# A minibinder against elongation factor Ts

The target was elongation factor Ts from Synechococcus elongatus.

Target sequence: MAEISAKLVKELREKTGAGMMDCKKALNENDGDLQKAIEWLRQKGIASAEKKSGRTAAEGLVGSYIHTGGRVGVLVEVNCETDFVARGDKFQELVRSIAMQIAACPNVEFVKVEDIPAEIAEREKAIEMGRDDLANKPENIREKIVVGRIEKRLKELTLLDQPYIRDPNISVAELVKQSIAELGENIQVRRFTRFVLGEGIEKAESDFAAEVAAQAAAAQS

Starting binder sequence: SHLTPRQRRAIIALVFVAEYKRRLAASDNGQDMINDAKFLLFKAHMLGFSVNPEVREVNELYFGDASLEEIRATIAEAYLRLERQLERELQ

In silico complex, binder last:
């Protein structure tokens, strides 16, 4: 049996934010393997967060982020249950991280899939149904392919489904669930707004791939 | 000559790297350098390239007490490693 050092427990705590006893347990359950212990704690935090997800959360912060150069700015409302948690450093850092995430994800327009208006979902469905590569497939196969493509497209528009900028191995949803487990309160990202300098003047709709392609084309001239 | 989709993404990422190297050189604010690095590495990740070691290095700058020049040097090294990775994709 591997001996679990205090240094290793502190390292796991610093990387995960979990309590000291939970970190020690995670390492013991995983034979001192740091990566396995991280994943073990992640799964435990998700289960704990799900138990709290129905609680009313009317406290919180309005956070902001303006990226250097002043071309992107974000406001976001993140809720928790009490003013005590809202004033805490960990909650404030979470809100800042979420604001920065929104600024980094130009295609994100909604917090979660449930927030996407039905007309947008129907527009994406019509586009996918009209693609040439489905013309020769049976109707039931086309329908399954279209459903999967729509799900992928809609997730690209939502904040919670994005890889987290400080740890792309987890989603923003997982980050929020980990924060709920750590802070002991329900936490919800309620709403945001983002300003991108010049948006709407020259573009009909923001698309991460299109913006990257435009910059690549300009640089290759 | 025909470029694969991955090669096209590598070119796009190299364009971003070139821009962010210029921004790094012109910056005199350590937190701005760190935030820029987070943005560039995230763009590279979304384009399908491996950046986990670089993300960890940048995260450690955020929590440390590194000097401005240590921050610049560490980020410059991370950008150089990403650049070399992307250039190999085009060979």

Every structure and binding effect described here was predicted by computer, not measured.

## Helix 2 and its neighbours

Trial 1 made the binder change D32→T in helix 2, where the aspartate had rested against target T68 and hydrogen-bonded to it. Predicted binding was far weaker than for the starting design, which remained the parent. The threonine only grazed target T68, the binder shifted, and its R23 and D36 lost hydrogen bonds to target T68 and H67, respectively. The carboxylate probably helped hold this polar cluster in register.

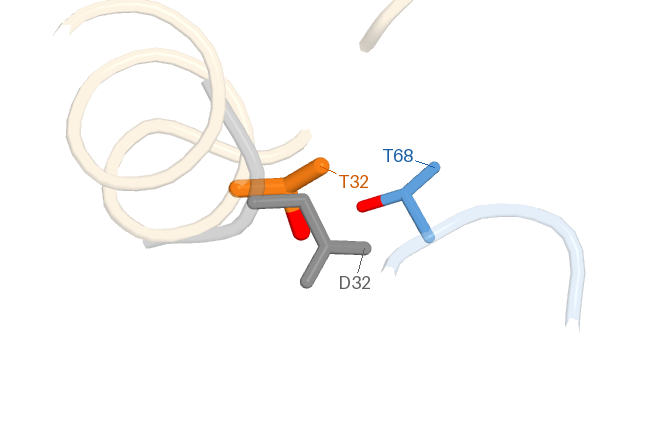
D32→T beside target T68, with the old side chain in gray, the new one in orange and the target in blue. Only one of the repeated predictions is pictured each time, with dashes for its possible hydrogen bonds; the discussion ignores those that don't recur across predictions.

Trial 2 combined F39→Q, F42→W and F63→D. In helix 2, binder F39 had covered target Y65, H67, M100, A103, A104 and I165, while binder F42 lay against target A104, C105, P163 and I165. Binder F63, in helix 3, had only brushed target R166. The modelled interface deteriorated sharply, and the binder could not be placed reliably. A polar glutamine or a bulky tryptophan may have fitted the largely nonpolar patch poorly, but their effects were not separated.

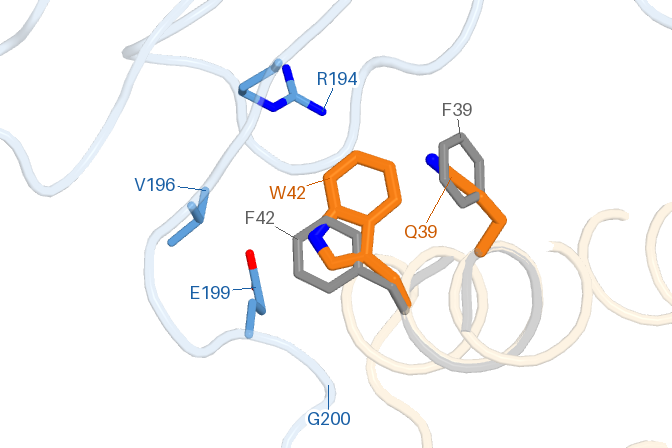
F42→W and F39→Q, drawn with target R194, V196, E199 and G200.

Trial 3 introduced K38→E, F39→I, N59→W and Y62→T. Binder K38 had touched target M100, I165 and the like-charged R166, next to the patch under binder F39. In helix 3, binder N59 had hydrogen-bonded to the backbone of target R166, and binder Y62 to target R96. The set was expected to reduce affinity greatly. No dependable binding arrangement emerged, perhaps because aromatic packing and polar anchors were disturbed together.

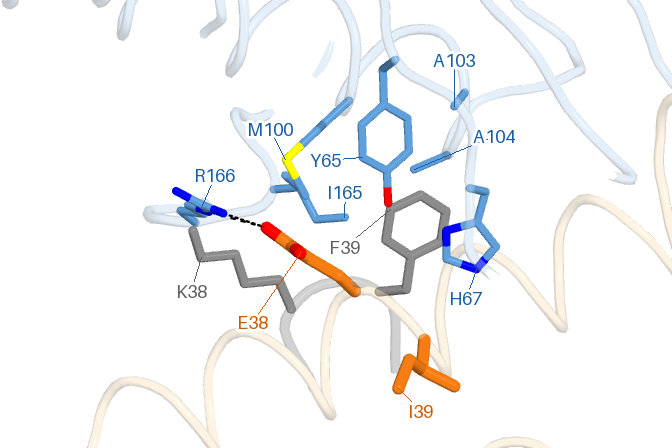
K38→E and F39→I, with target Y65, H67, M100, A103, A104, I165 and R166.

Trial 4 made V15→R, F42→Y and A73→R. Binder V15, in helix 1, had scarcely reached target Q215, binder F42 sat on the patch around target C105, and binder A73, in helix 4, had no lasting contact. Predicted binding was stronger, and this design became the parent. Binder R15 lay against target F208, as arginines often do with aromatic rings. The tyrosine kept the old packing and added hydrogen bonds to target Q101 and the P163 backbone, while binder R73 found no steady partner. No single change could be credited.

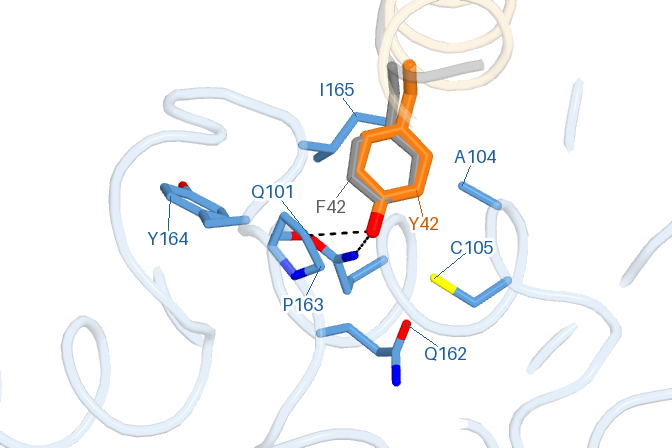
F42→Y among target Q101, A104, C105, P163 and I165.

Trial 5 tested Y42→F alone, removing the hydroxyl that had bonded to target Q101 and P163. The modelled interface improved, and the reversion was carried forward. The ring kept its packing, and binder Y62 regained its hydrogen bond to target R96. The hydroxyl's bonds may not have repaid the cost of removing it from water. The previous gain therefore seemed to belong to one or both arginines.

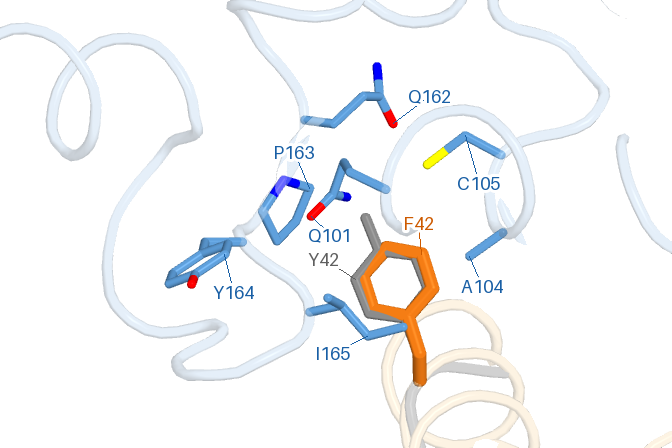
Y42→F among target Q101, A104, C105, P163 and I165.

## Helices 1 and 2 and the target's C-terminal helix

Trial 6 combined F16→E, N35→D and L47→F. Binder F16 had touched target F208 and V212, and binder L47 had met target Q215 and A216, all on the C-terminal helix. Binder N35 had rested on target M100. The combination was far inferior by the score. The aspartate formed a salt bridge with target R96, but binder E16 and F47 held no steady contact, and helix 1 exchanged several partners. Lost nonpolar packing may have outweighed the new charge pair, though no change was isolated.

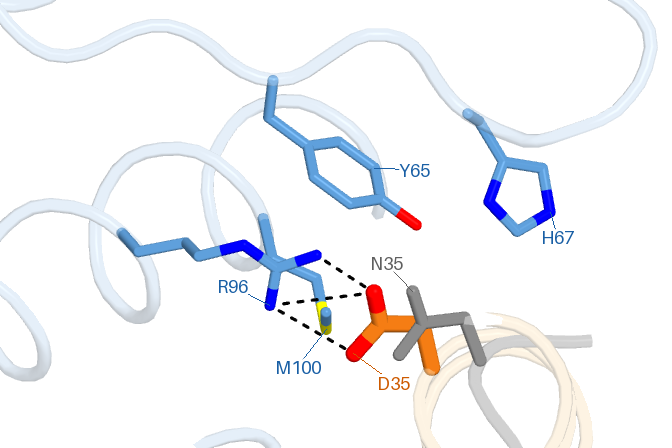
N35→D with target Y65, H67, R96 and M100.

Trial 7 made R15→A, trimming the side chain that had lain against target F208. The change was predicted to diminish binding. Alanine made no stable contact, and binder R9 and I12 lost contacts while binder L3 and R8 gained others. A long side chain at position 15 apparently helped reach the target helix, suggesting that the arginine here had contributed in trial 4.

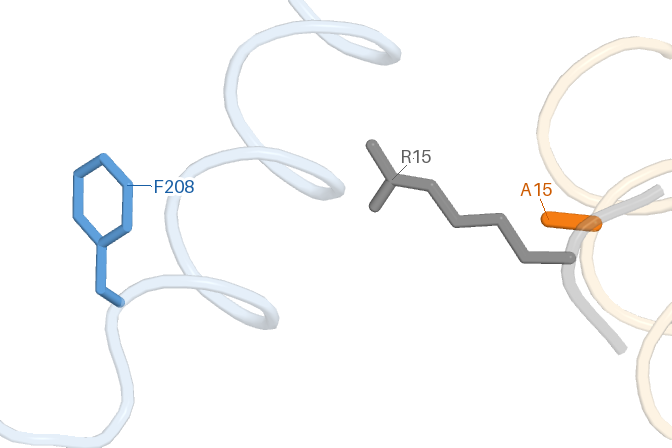
R15→A with target F208.

Trial 8 tried F42→M, replacing the ring seated on target A104, C105, P163 and I165. Predicted binding was much weaker, and the binder's position became uncertain. Methionine is also nonpolar, so this site probably depended on the flat, rigid shape of phenylalanine as well as its hydrophobicity.

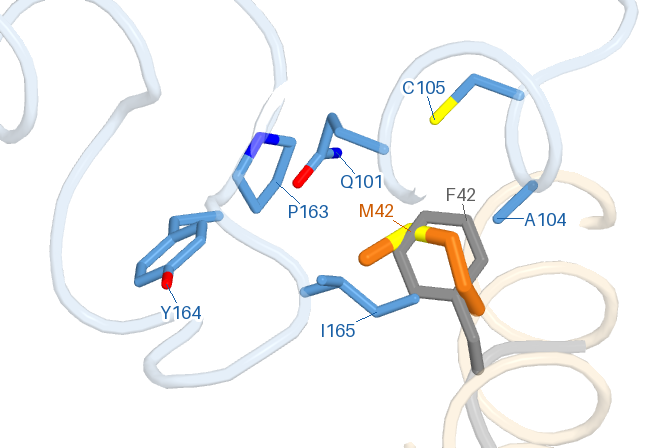
F42→M with target Q101, A104, C105, P163 and I165.

Trial 9 made F16→E on its own, removing the ring that had touched target F208 and V212. Predicted binding was essentially unchanged, and the parent was kept. The glutamate had no steady partner, and binder R9 and I12 lost contacts, while binder L3 and L90 reached target A217 and Q220, respectively. This region seemed able to trade one set of contacts for another, so F16→E alone did not account for trial 6.

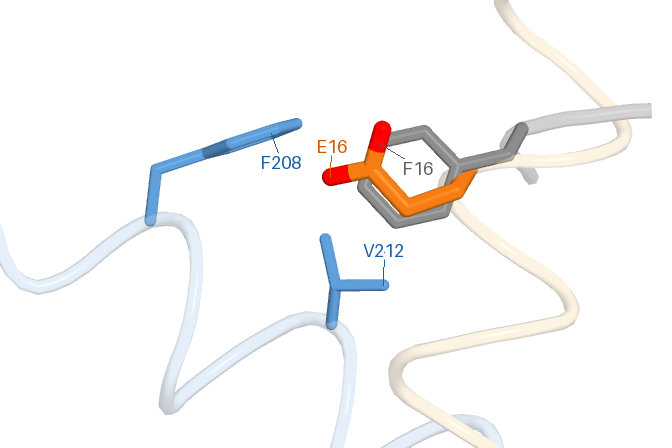
F16→E with target F208 and V212.

Trial 10 placed G48→Q in the loop after helix 2, where glycine had only skimmed target A219 and Q220. The design was about level with the parent by the score and was not adopted. Glutamine leaned on target A219 and hydrogen-bonded to its backbone. Losses elsewhere, including the bond between binder Y62 and target R96, may have offset this addition.

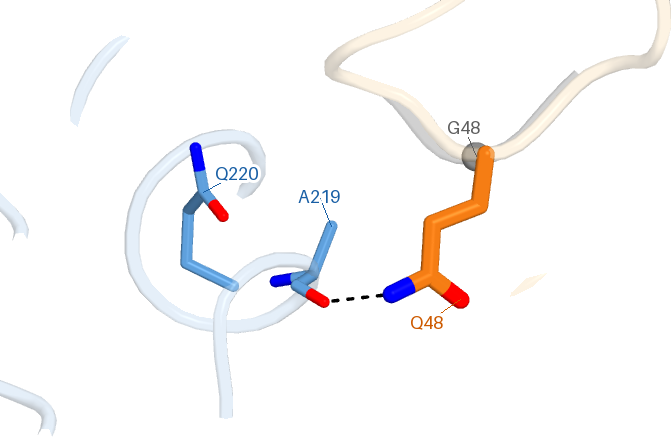
G48→Q with target A219 and Q220.

Trial 11 made M46→R near the end of helix 2. The methionine had packed against target P163, with a backbone hydrogen bond to target Q220. The change was expected to reduce affinity. Arginine hydrogen-bonded to target Q162 and Q220 but left P163, and contacts shifted elsewhere, with binder F39 losing target I165. The added polar bonds were probably a poor exchange for nonpolar cover over the proline.

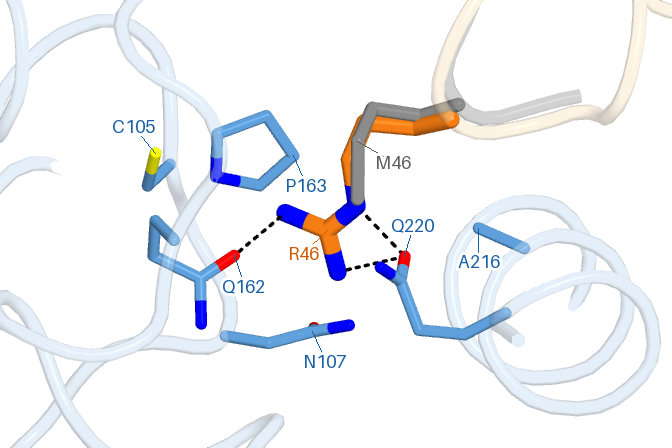
M46→R with target C105, N107, Q162, P163, A216 and Q220.

## The surface around target Y65, T68 and M100

Trial 12 brought together N35→D, K38→Y, K43→F and L47→F. Binder N35 had touched target M100, and binder K38 had lain on target I165 and R166, close to the positive charges of target R96 and R166. Binder K43 had lacked a steady contact, and binder L47 had met target Q215 and A216. The set was predicted to boost binding and became the parent.

Binder D35 kept the contact with target M100, hydrogen-bonded to target Y65 and formed a salt bridge with target R96. Binder Y38 covered target M100, I165 and R166 and hydrogen-bonded to the last. Binder F43 reached target V212, while F47 retained the leucine's partners. Better charge matching and broader packing plausibly both helped. N35→D and L47→F had also appeared in trial 6, so their value could not be judged apart from the accompanying changes.

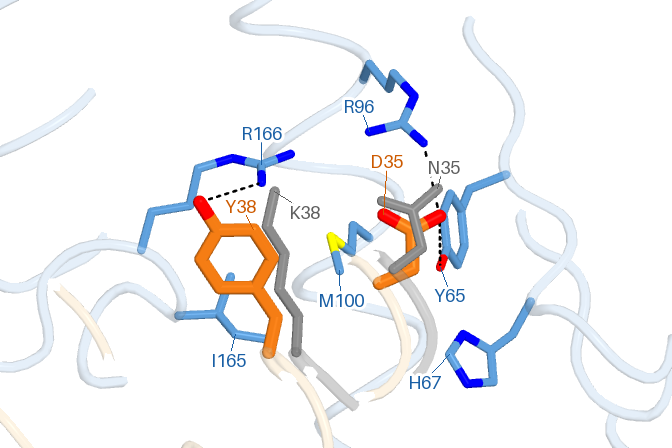
K38→Y and N35→D with target Y65, H67, R96, M100, I165 and R166.

Trial 13 made D35→W, replacing the aspartate that had engaged target Y65, R96 and M100. The modelled interface deteriorated severely, leaving no trustworthy placement of the binder. Tryptophan could not supply the salt bridge and was probably too large for a site that had accommodated asparagine and aspartate.

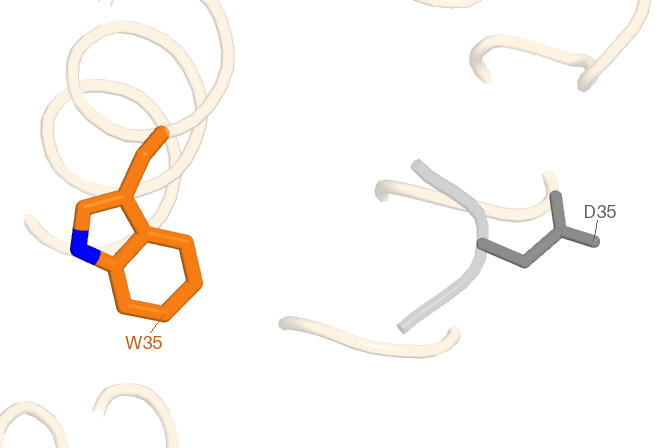
The binder change D35→W in close-up.

Trial 14 tested R23→L in helix 1, where the arginine had hydrogen-bonded to the backbone of target T68. Predicted binding was far weaker, with no well-defined complex. A leucine side chain cannot donate that bond, although the loss of arginine's charge and reach may also have mattered.

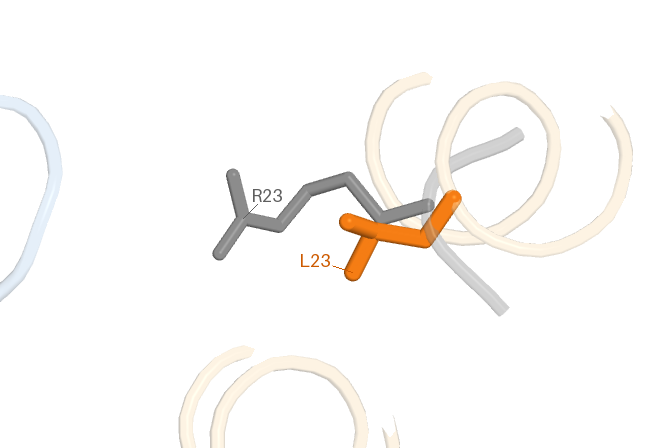
The binder change R23→L in close-up.

Trial 15 made F39→L, replacing the ring that had spanned target Y65, H67, M100, A103, A104 and I165. Expected affinity stayed about the same, and the parent was retained. Leucine touched only target H67, M100 and A104, which apparently gave enough nonpolar cover in this parent. The bond from binder R23 to target T68 also disappeared, so its loss alone did not explain trial 14.

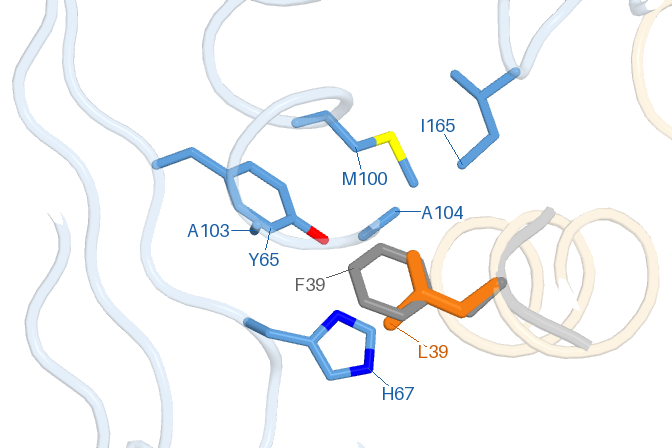
F39→L with target Y65, H67, M100, A103, A104 and I165.

## The whole interface

The best design came from trial 12 and carried V15→R, N35→D, K38→Y, K43→F, L47→F and A73→R. Its predicted binding was far stronger than that of the starting design, and its interface was modelled with confidence. In that model, binder R15 formed a salt bridge with target E211.

Final binder sequence: SHLTPRQRRAIIALRFVAEYKRRLAASDNGQDMIDDAYFLLFFAHMFGFSVNPEVREVNELYFGDASLEEIRRTIAEAYLRLERQLERELQ

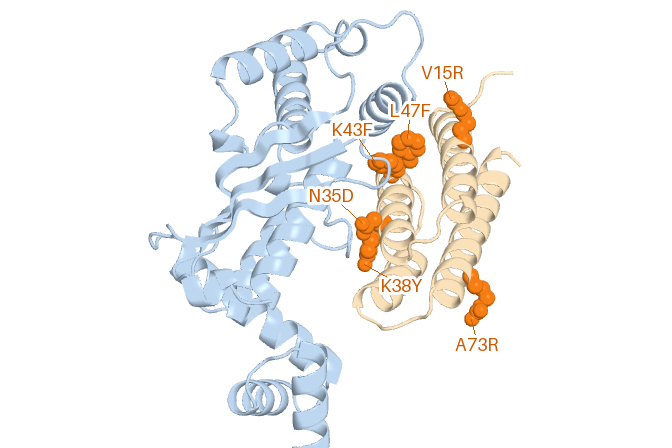
The final complex, with the target in pale blue, the binder in pale orange and side chains that differ from the start as orange spheres.

The predictions favored a binder whose helix 2 laid nonpolar side chains across target M100, A104, C105, P163 and I165. Binder position 42 did best with phenylalanine, ahead of tyrosine and far ahead of methionine. Position 39 accepted phenylalanine or leucine, and position 46 preferred methionine to arginine. Around this core, the models favored aspartate at binder position 32 and arginine at 23 near target T68, plus arginine at binder position 15 facing the target's C-terminal helix. As a group, they also favored binder D35 and Y38 beside the target's arginines, with phenylalanines at binder positions 43 and 47. Binder positions 16 and 48 tolerated the single changes tried.

The predictions argued against a bulky residue at binder position 35, threonine at 32, leucine at 23, and replacing a core ring together with the hydrogen-bonding residues of helix 3. They also gave no reason to add hydrogen bonds for their own sake, since new ones from binder positions 42, 46 and 48 left predicted binding weaker or unchanged.